# Side-chain swaps in a nanobody against SPH13

The starting design is a 120-residue nanobody with no reliable predicted position on its target, S-protein homolog 13 (SPH13) from Arabidopsis thaliana. All structures and binding effects here are computed, not measured.

Target sequence: GRLELKNEISGVASVRKAKLAVRCWSNEDDLGWNMLKPKQSRIWKFTTMNMWPFQKTEFRCQFRSGFGTTNEDVVTVFSVKDGFRKQCGVGGDECFWVAKRDGFYLRRIVKDGGGDSRKKYVDVLKSKWVWKW

Starting nanobody: QVQLQESGGGLVQAGGSLRLSCAASGFTFDDYAMGWYRQAPGKEREFVASIQWDGNMVYADSVKGRFTISRDNAKNTVYLQMNSLKPEDTAVYYCARLEFDSTQFTYDYWGQGTQVTVSS

Here is the predicted structure of the unmutated complex.
């Protein structure tokens, strides 16, 4: 499996406002807090255990941006469950998430190939940033 | 050096209004969220209102509908308009700057405070 988080926060005068703090963990690993600069990605590759009854691979994250947090304090960003994987798009084994100025999005690849062979995607809002301070 | 200087406090009768100001210097004001806190004698400092650099605002439940936070980035100033004042609003009011780090949001600089006294 593959999980990508990308910071696409833009349209601000200062790089300081466009920072994204993220903490992600699985059942077995806590990856700690990391600061993502604008346009920076963090990628995790892992072996999925999708064997019944031992489906345990799940990644959860917390987010802090210059515009606030996600509405839910903890967001599931990857799970081996078929319903979740299909939401991540083509293949279901890779999930791509994007932070933007107004919120946090799941990037789904909805068309793979075609006349010009470029991929197309749709960004689906997961949560607006919520200012709480 | 970061400086925050409050003004506009005073004595006012219940039902009256005051406007507090906080003049900021020593930093790029437009890059920071700002907040107002208050502390009554014998009580802990409590949140009143905050305003982000893009204008998003949060208010304590006790002041919603009566107080309005605003900012003027050209003057490096944050304001608190206080209407329908009650005796329980009596406190020293503090201006504060909000900063981020990798683990938390922190008010890292505070003003000296301005006294607001609301009489019956």
């Amino acid at each position: 499996g593959r999980l990508e988080l990308k910071n696409e926060i833009s349209g601000v005068a200062s790089v300081r406002k466009a920072k994204l703090a993220v903490r992600c963990w699985s059942n077995e690993d806590d990856l700690g807090w990391n600061m993502l600069k604008p346009k920076q990605s963090r990628i995790w590759k892992f072996t999925t255990m999708n064997m019944w009854p031992f489906q345990k691979t799940e990644f959860r994250c917390q987010f802090r941006s210059g515009f606030g947090t996600t509405n839910e304090d903890v967001v599931t960003v990857f799970s081996v469950k078929d319903g979740f994987r299909k939401q991540c798009g083509v293949g279901g084994d890779e999930c791509f998430w994007v932070a933007k100025r107004d919120g946090f999005y799941l990037r789904r690849i909805v068309k793979d190939g075609g006349g010009d062979s470029r991929k197309k995607y749709v960004d689906v809002l997961k949560s607006k940033w919520v200012w709480k301070w | 050096q970061v400086q925050l200087q409050e003004s506009g406090g005073g004595l006012v009768q219940a039902g009256g209004s005051l406007r507090l100001s906080c003049a900021a210097s020593g930093f790029t004001f437009d890059d920071y969220a700002m907040g107002w806190y208050r502390q009554a004698p014998g009580k802990e400092r409590e949140f009143v209102a905050s305003i982000q650099w893009d204008g998003n605002m949060v208010y304590a439940d006790s002041v919603k509908g009566r107080f309005t936070i605003s900012r003027d980035n050209a003057k490096n100033t944050v304001y608190l308009q206080m209407n329908s004042l009650k005796p329980e609003d009596t406190a020293v009011y503090y201006c504060a700057r909000l900063e981020f780090d990798s683990t938390q949001f922190t008010y890292d600089y505070w003003g000296q405070g301005t006294q607001v006294t609301v009489s019956s």

Residues are numbered sequentially along each chain, with no antibody numbering scheme. Every swap is made in the nanobody, and each design is compared with the parent sequence, meaning the best one so far.

## Q52S/M57T

If the budget covers only variants predicted to bind better, does Q52S/M57T qualify? It does; predicted binding goes up. The nanobody now settles into a defined pose, with S52 in CDR2 against target W131 and T57 just grazing it. Smaller side chains may leave room for that bulky ring, though neither swap is tested alone. Both carry forward.

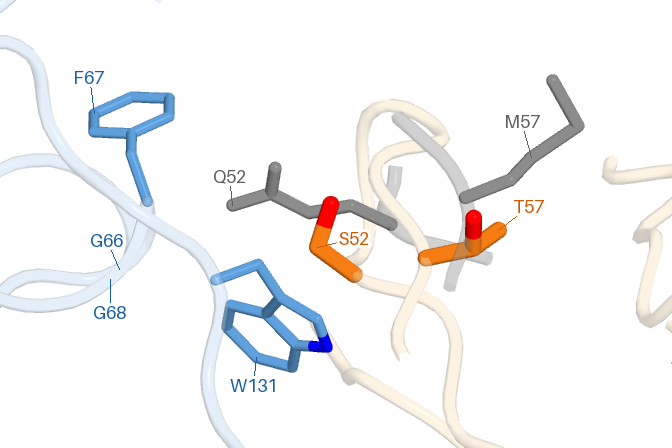
Q52S/M57T near target G66, F67, G68 and W131, with old side chains gray, new ones orange and target residues blue. Here and below, any dashes link polar atoms that lie close in one sampled model; the text counts only contacts that most of the models share.

## D101W/T103N

Is D101W/T103N expected to enhance or reduce affinity? To reduce it sharply. In the parent's CDR3, D101 forms a salt bridge with target K19, while T103 rests on target W33 and makes a backbone hydrogen bond with R64. The variant has no dependable pose. Lost charge, added bulk or the change at 103 could be responsible, and neither swap is kept.

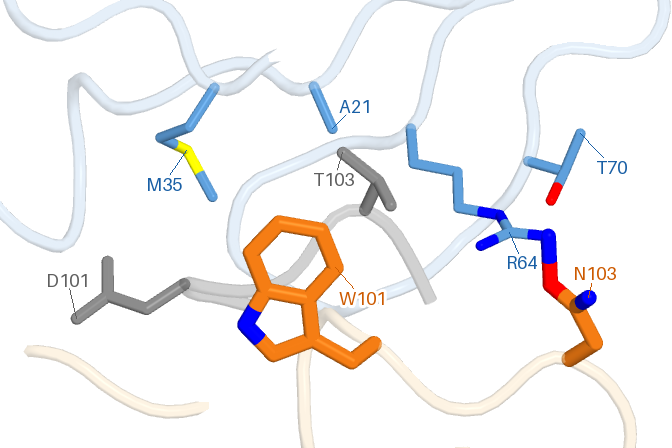
D101W/T103N with target A21, M35, R64 and T70, the parent overlaid on the new pose.

## E99W

How does predicted affinity change with E99W? It falls steeply. E99 in CDR3 pairs with the positive charge of target R16. Tryptophan is neutral and much larger, and with it the nanobody cannot be placed reliably. The site probably needs the acid, lacks room for the ring, or both. E99 stays.

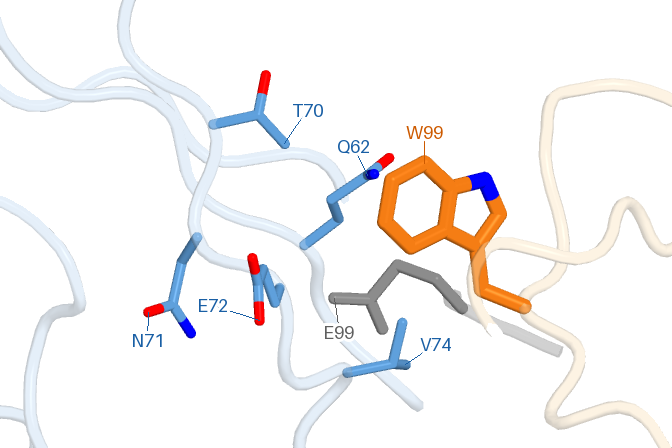
E99W with target Q62, T70, N71, E72 and V74, the parent overlaid on the new pose.

## D31E/D54M

Does D31E/D54M improve or worsen modelled binding? Neither; it looks about neutral. In CDR1, E31 gives up the aspartate's salt bridge to target K17, instead touching S14 and making backbone hydrogen bonds with R16 and K17. In CDR2, M54 loses the salt bridge to target R101 but lies against both it and F67. Contacts shift elsewhere too, so gains may offset losses. The parent sequence stands.

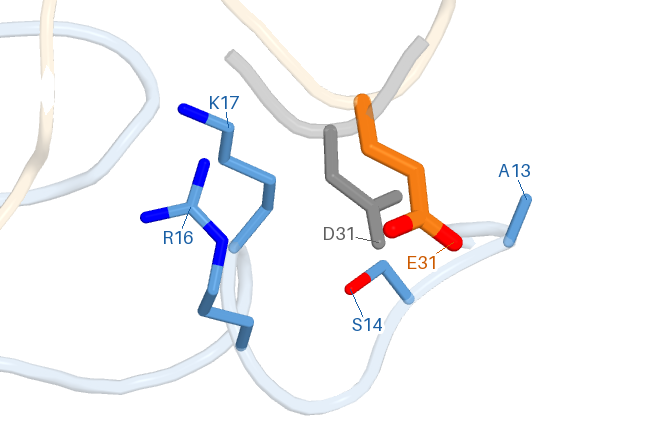
D31E beside target A13, S14, R16 and K17.

## D31N

Is predicted binding worse or better with D31N? Far worse. Asparagine is nearly the shape of aspartate but cannot form its salt bridge with target K17, and no convincing pose emerges. Since glutamate is tolerated alongside D54M, negative charge seems to matter here even without that exact bridge. D31 remains.

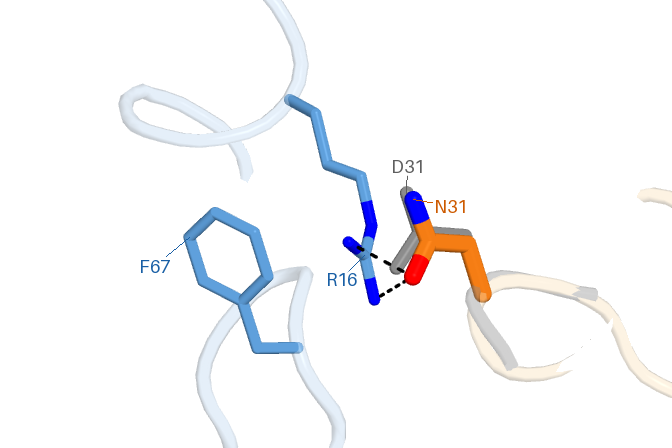
D31N with target R16 and F67, the parent overlaid on the new pose.

## D54E/Q104D

Does D54E/Q104D make the cut as a predicted improvement? It does, though only slightly. E54 preserves the aspartate's contact with target F67 and its salt bridge to R101. In CDR3, Q104 only skims target R64, whereas D104 forms a salt bridge with it. That pairing is a plausible source of the gain, but the swaps are not separated. Both join the parent sequence.

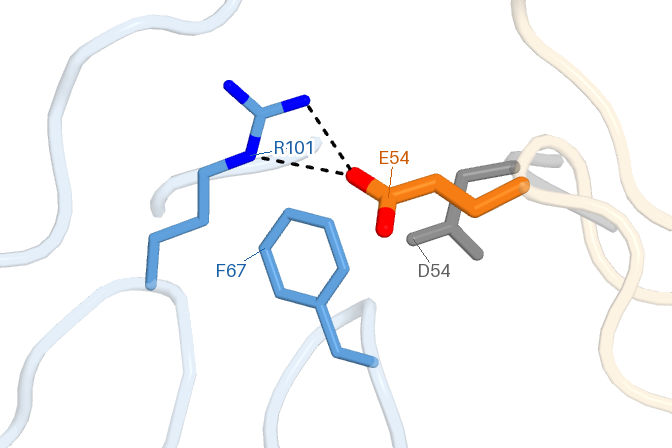
D54E beside target F67 and R101.

## Y32D

Should we expect Y32D to enhance affinity or reduce it? Expect a large reduction. Y32 in CDR1 lies against target R16, and with aspartate the pose becomes uncertain. An acid near arginine sounds attractive, but the broad tyrosine ring probably supplies a surface that a short carboxylate cannot. Y32 is retained.

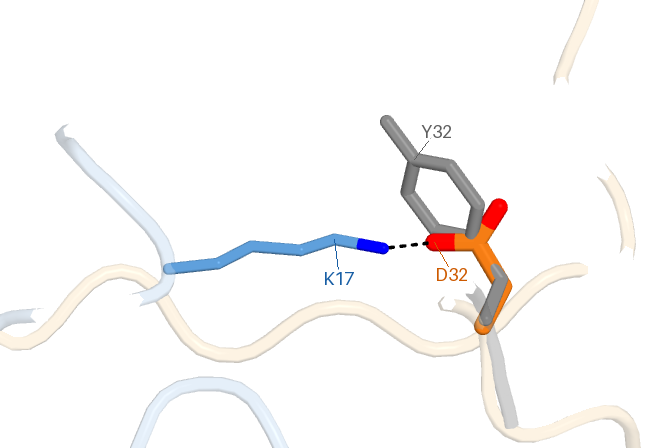
Y32D with target K17, the parent overlaid on the new pose.

## S50A/E54D

What happens to predicted affinity with S50A/E54D? It drops a long way. The parent's S50, in CDR2, hydrogen-bonds to target W131 and the backbone of W133, while E54 meets target F67 and R101. The variant has no settled pose and is set aside. Because earlier designs accommodate D54, the missing serine hydroxyl is the likelier cause, although this is not isolated.

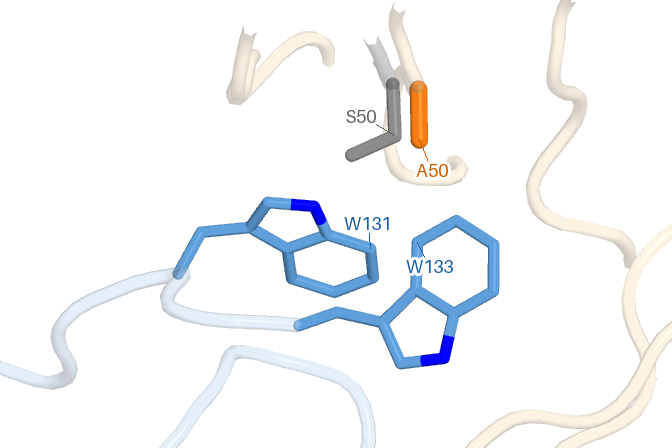
S50A beside target W131 and W133.

## I51L/E54D

Does I51L/E54D help or harm computed binding? It harms it badly. I51 in CDR2 only brushes target W131, and D54 keeps the charge that pairs with target R101, yet the nanobody loses its defined placement. The contacts do not explain so large an effect. The parent sequence is unchanged.

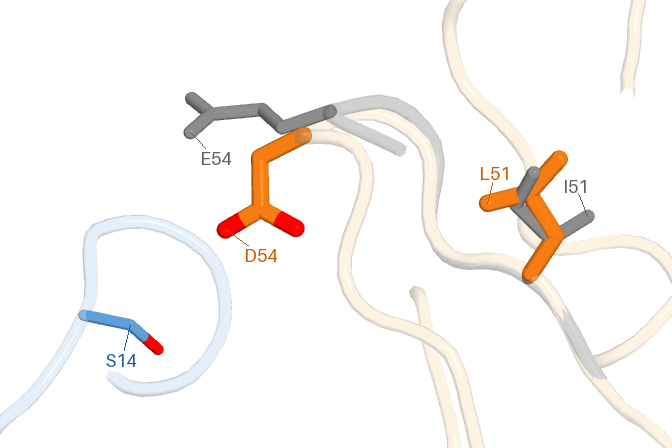
I51L/E54D with target S14, the parent overlaid on the new pose.

## D30Q/T103E

Is modelled binding worse or better with D30Q/T103E? Neither; it is about the same. In CDR1, D30's backbone hydrogen bond with target K17 gives way to a glancing touch from Q30. E103 sits against target A21 and W33 but lacks threonine's backbone hydrogen bond with R64. New contacts elsewhere, including a hydrogen bond from binder D104 to target W133, may compensate. Neither swap carries forward.

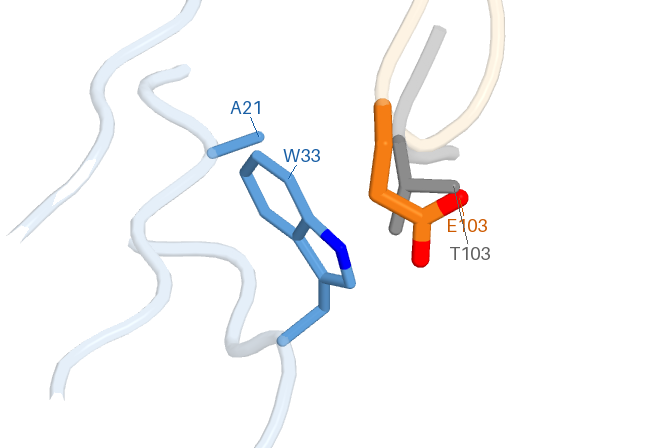
T103E beside target A21 and W33.

## V58Y/F105W

On a budget reserved for improvements, does V58Y/F105W qualify? Yes; predicted binding goes up by a wide margin. In CDR2, Y58 keeps valine's contacts with target W131 and K132 and also reaches W133. In CDR3, W105 lies against target G66, W131 and W133, as phenylalanine does, and adds a hydrogen bond to the backbone of S65.

Larger aromatics plausibly cover this tryptophan-rich patch better, and the indole offers an NH donor that phenylalanine lacks. The credit belongs to the pair, and both enter the parent sequence.

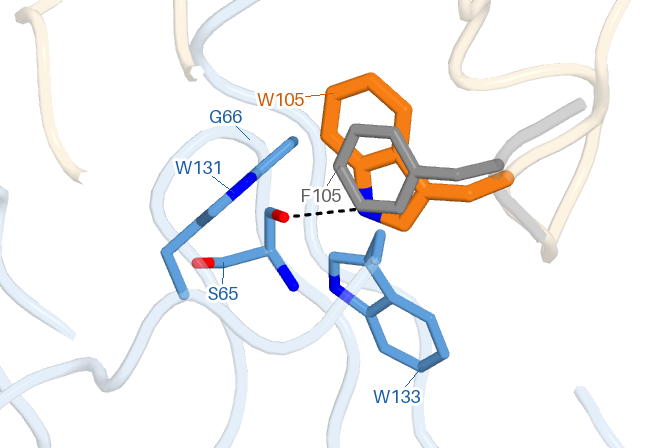
F105W beside target S65, G66, W131 and W133.

## W53A/W105F

Is W53A/W105F expected to strengthen or weaken affinity? To weaken it greatly. W53 in CDR2 spans target K17, G66 and F67, which alanine is too small to do, and F105 cannot supply the hydrogen bond to target S65. No trustworthy pose remains. Earlier designs hold a pose with F105, which casts suspicion on W53A, but both swaps may cost something. Both tryptophans stay.

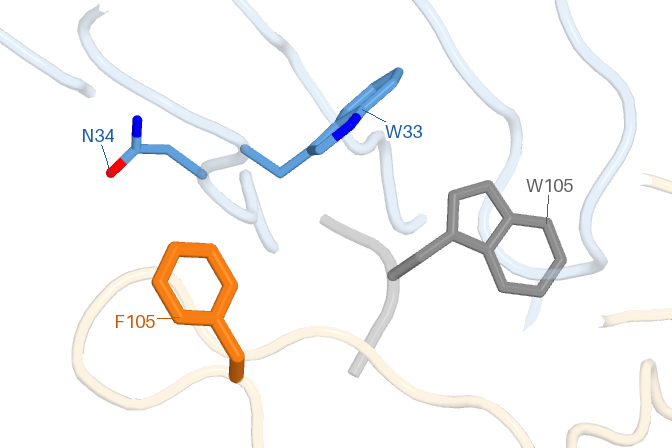
W105F with target W33 and N34, the parent overlaid on the new pose.

## W53D/D104Y

How does predicted affinity respond to W53D/D104Y? It falls heavily. D53 gains a salt bridge with target K17 but gives up the ring's broad contact, and binder D31 loses its own bridge to that lysine. Y104 only grazes target W33 and R64, where D104 pairs with the arginine. The new bridge may simply displace an existing one, leaving the other losses uncompensated. The design is dropped.

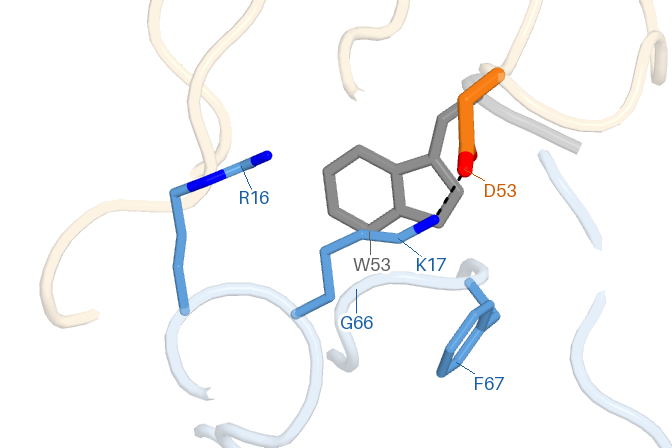
W53D beside target R16, K17, G66 and F67.

## E54M/T57I

Does E54M/T57I improve or worsen predicted binding? It worsens it substantially. M54 still touches target F67 but has no salt bridge to R101, while I57, like threonine, hardly meets target W131. Among other shifts, binder W53 loses contact with target G66. Methionine at 54 is tolerated in D31E/D54M, so the lost bridge is an incomplete explanation; the surrounding sequence or T57I may matter. The parent sequence holds.

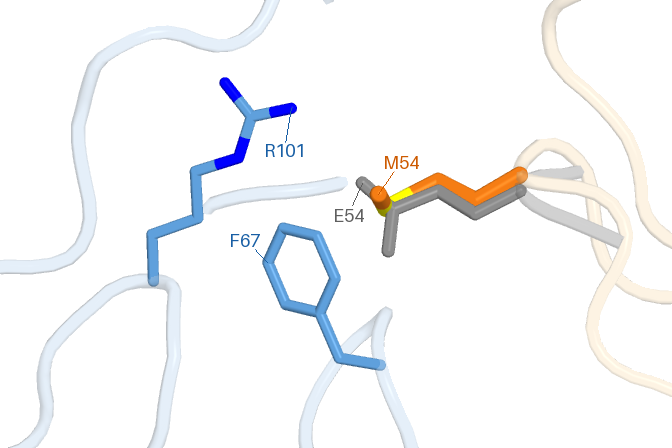
E54M beside target F67 and R101.

## Q52S/D54E/M57T/V58Y/Q104D/F105W

The best design of the series combines Q52S/M57T, D54E/Q104D and V58Y/F105W. It ranks far above the start in predicted binding, and its interface is modelled with moderate confidence.

Final sequence: QVQLQESGGGLVQAGGSLRLSCAASGFTFDDYAMGWYRQAPGKEREFVASISWEGNTYYADSVKGRFTISRDNAKNTVYLQMNSLKPEDTAVYYCARLEFDSTDWTYDYWGQGTQVTVSS

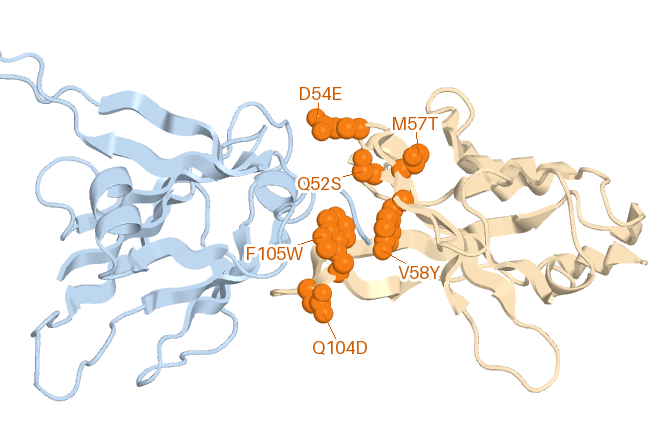
The final complex, with the target pale blue, the nanobody pale orange and side chains that differ from the start as orange spheres.

## What SPH13 wants from a binder

The predictions favor acids facing the target's basic residues: binder D31 at K17, E99 at R16, E54 at R101 and D104 at R64. They also favor broad aromatics, with binder Y32 against target R16, W53 across K17, G66 and F67, and Y58 and W105 around the target's W131 and W133. Small serines at binder positions 50 and 52 suit the space beside W131, while binder F100 and T103 cover the surface around target A21 and R64.

The same predictions argue against neutralizing D31, putting tryptophan at 99, or trading the ring at 32 for an acid. Designs that replace W53, S50 or D101 also fare poorly, though always with a second swap present. Even mild changes at lightly contacting positions, such as I51L and T57I, appear in much weaker predicted binders, so a sparse contact is no guarantee that a position is free to vary.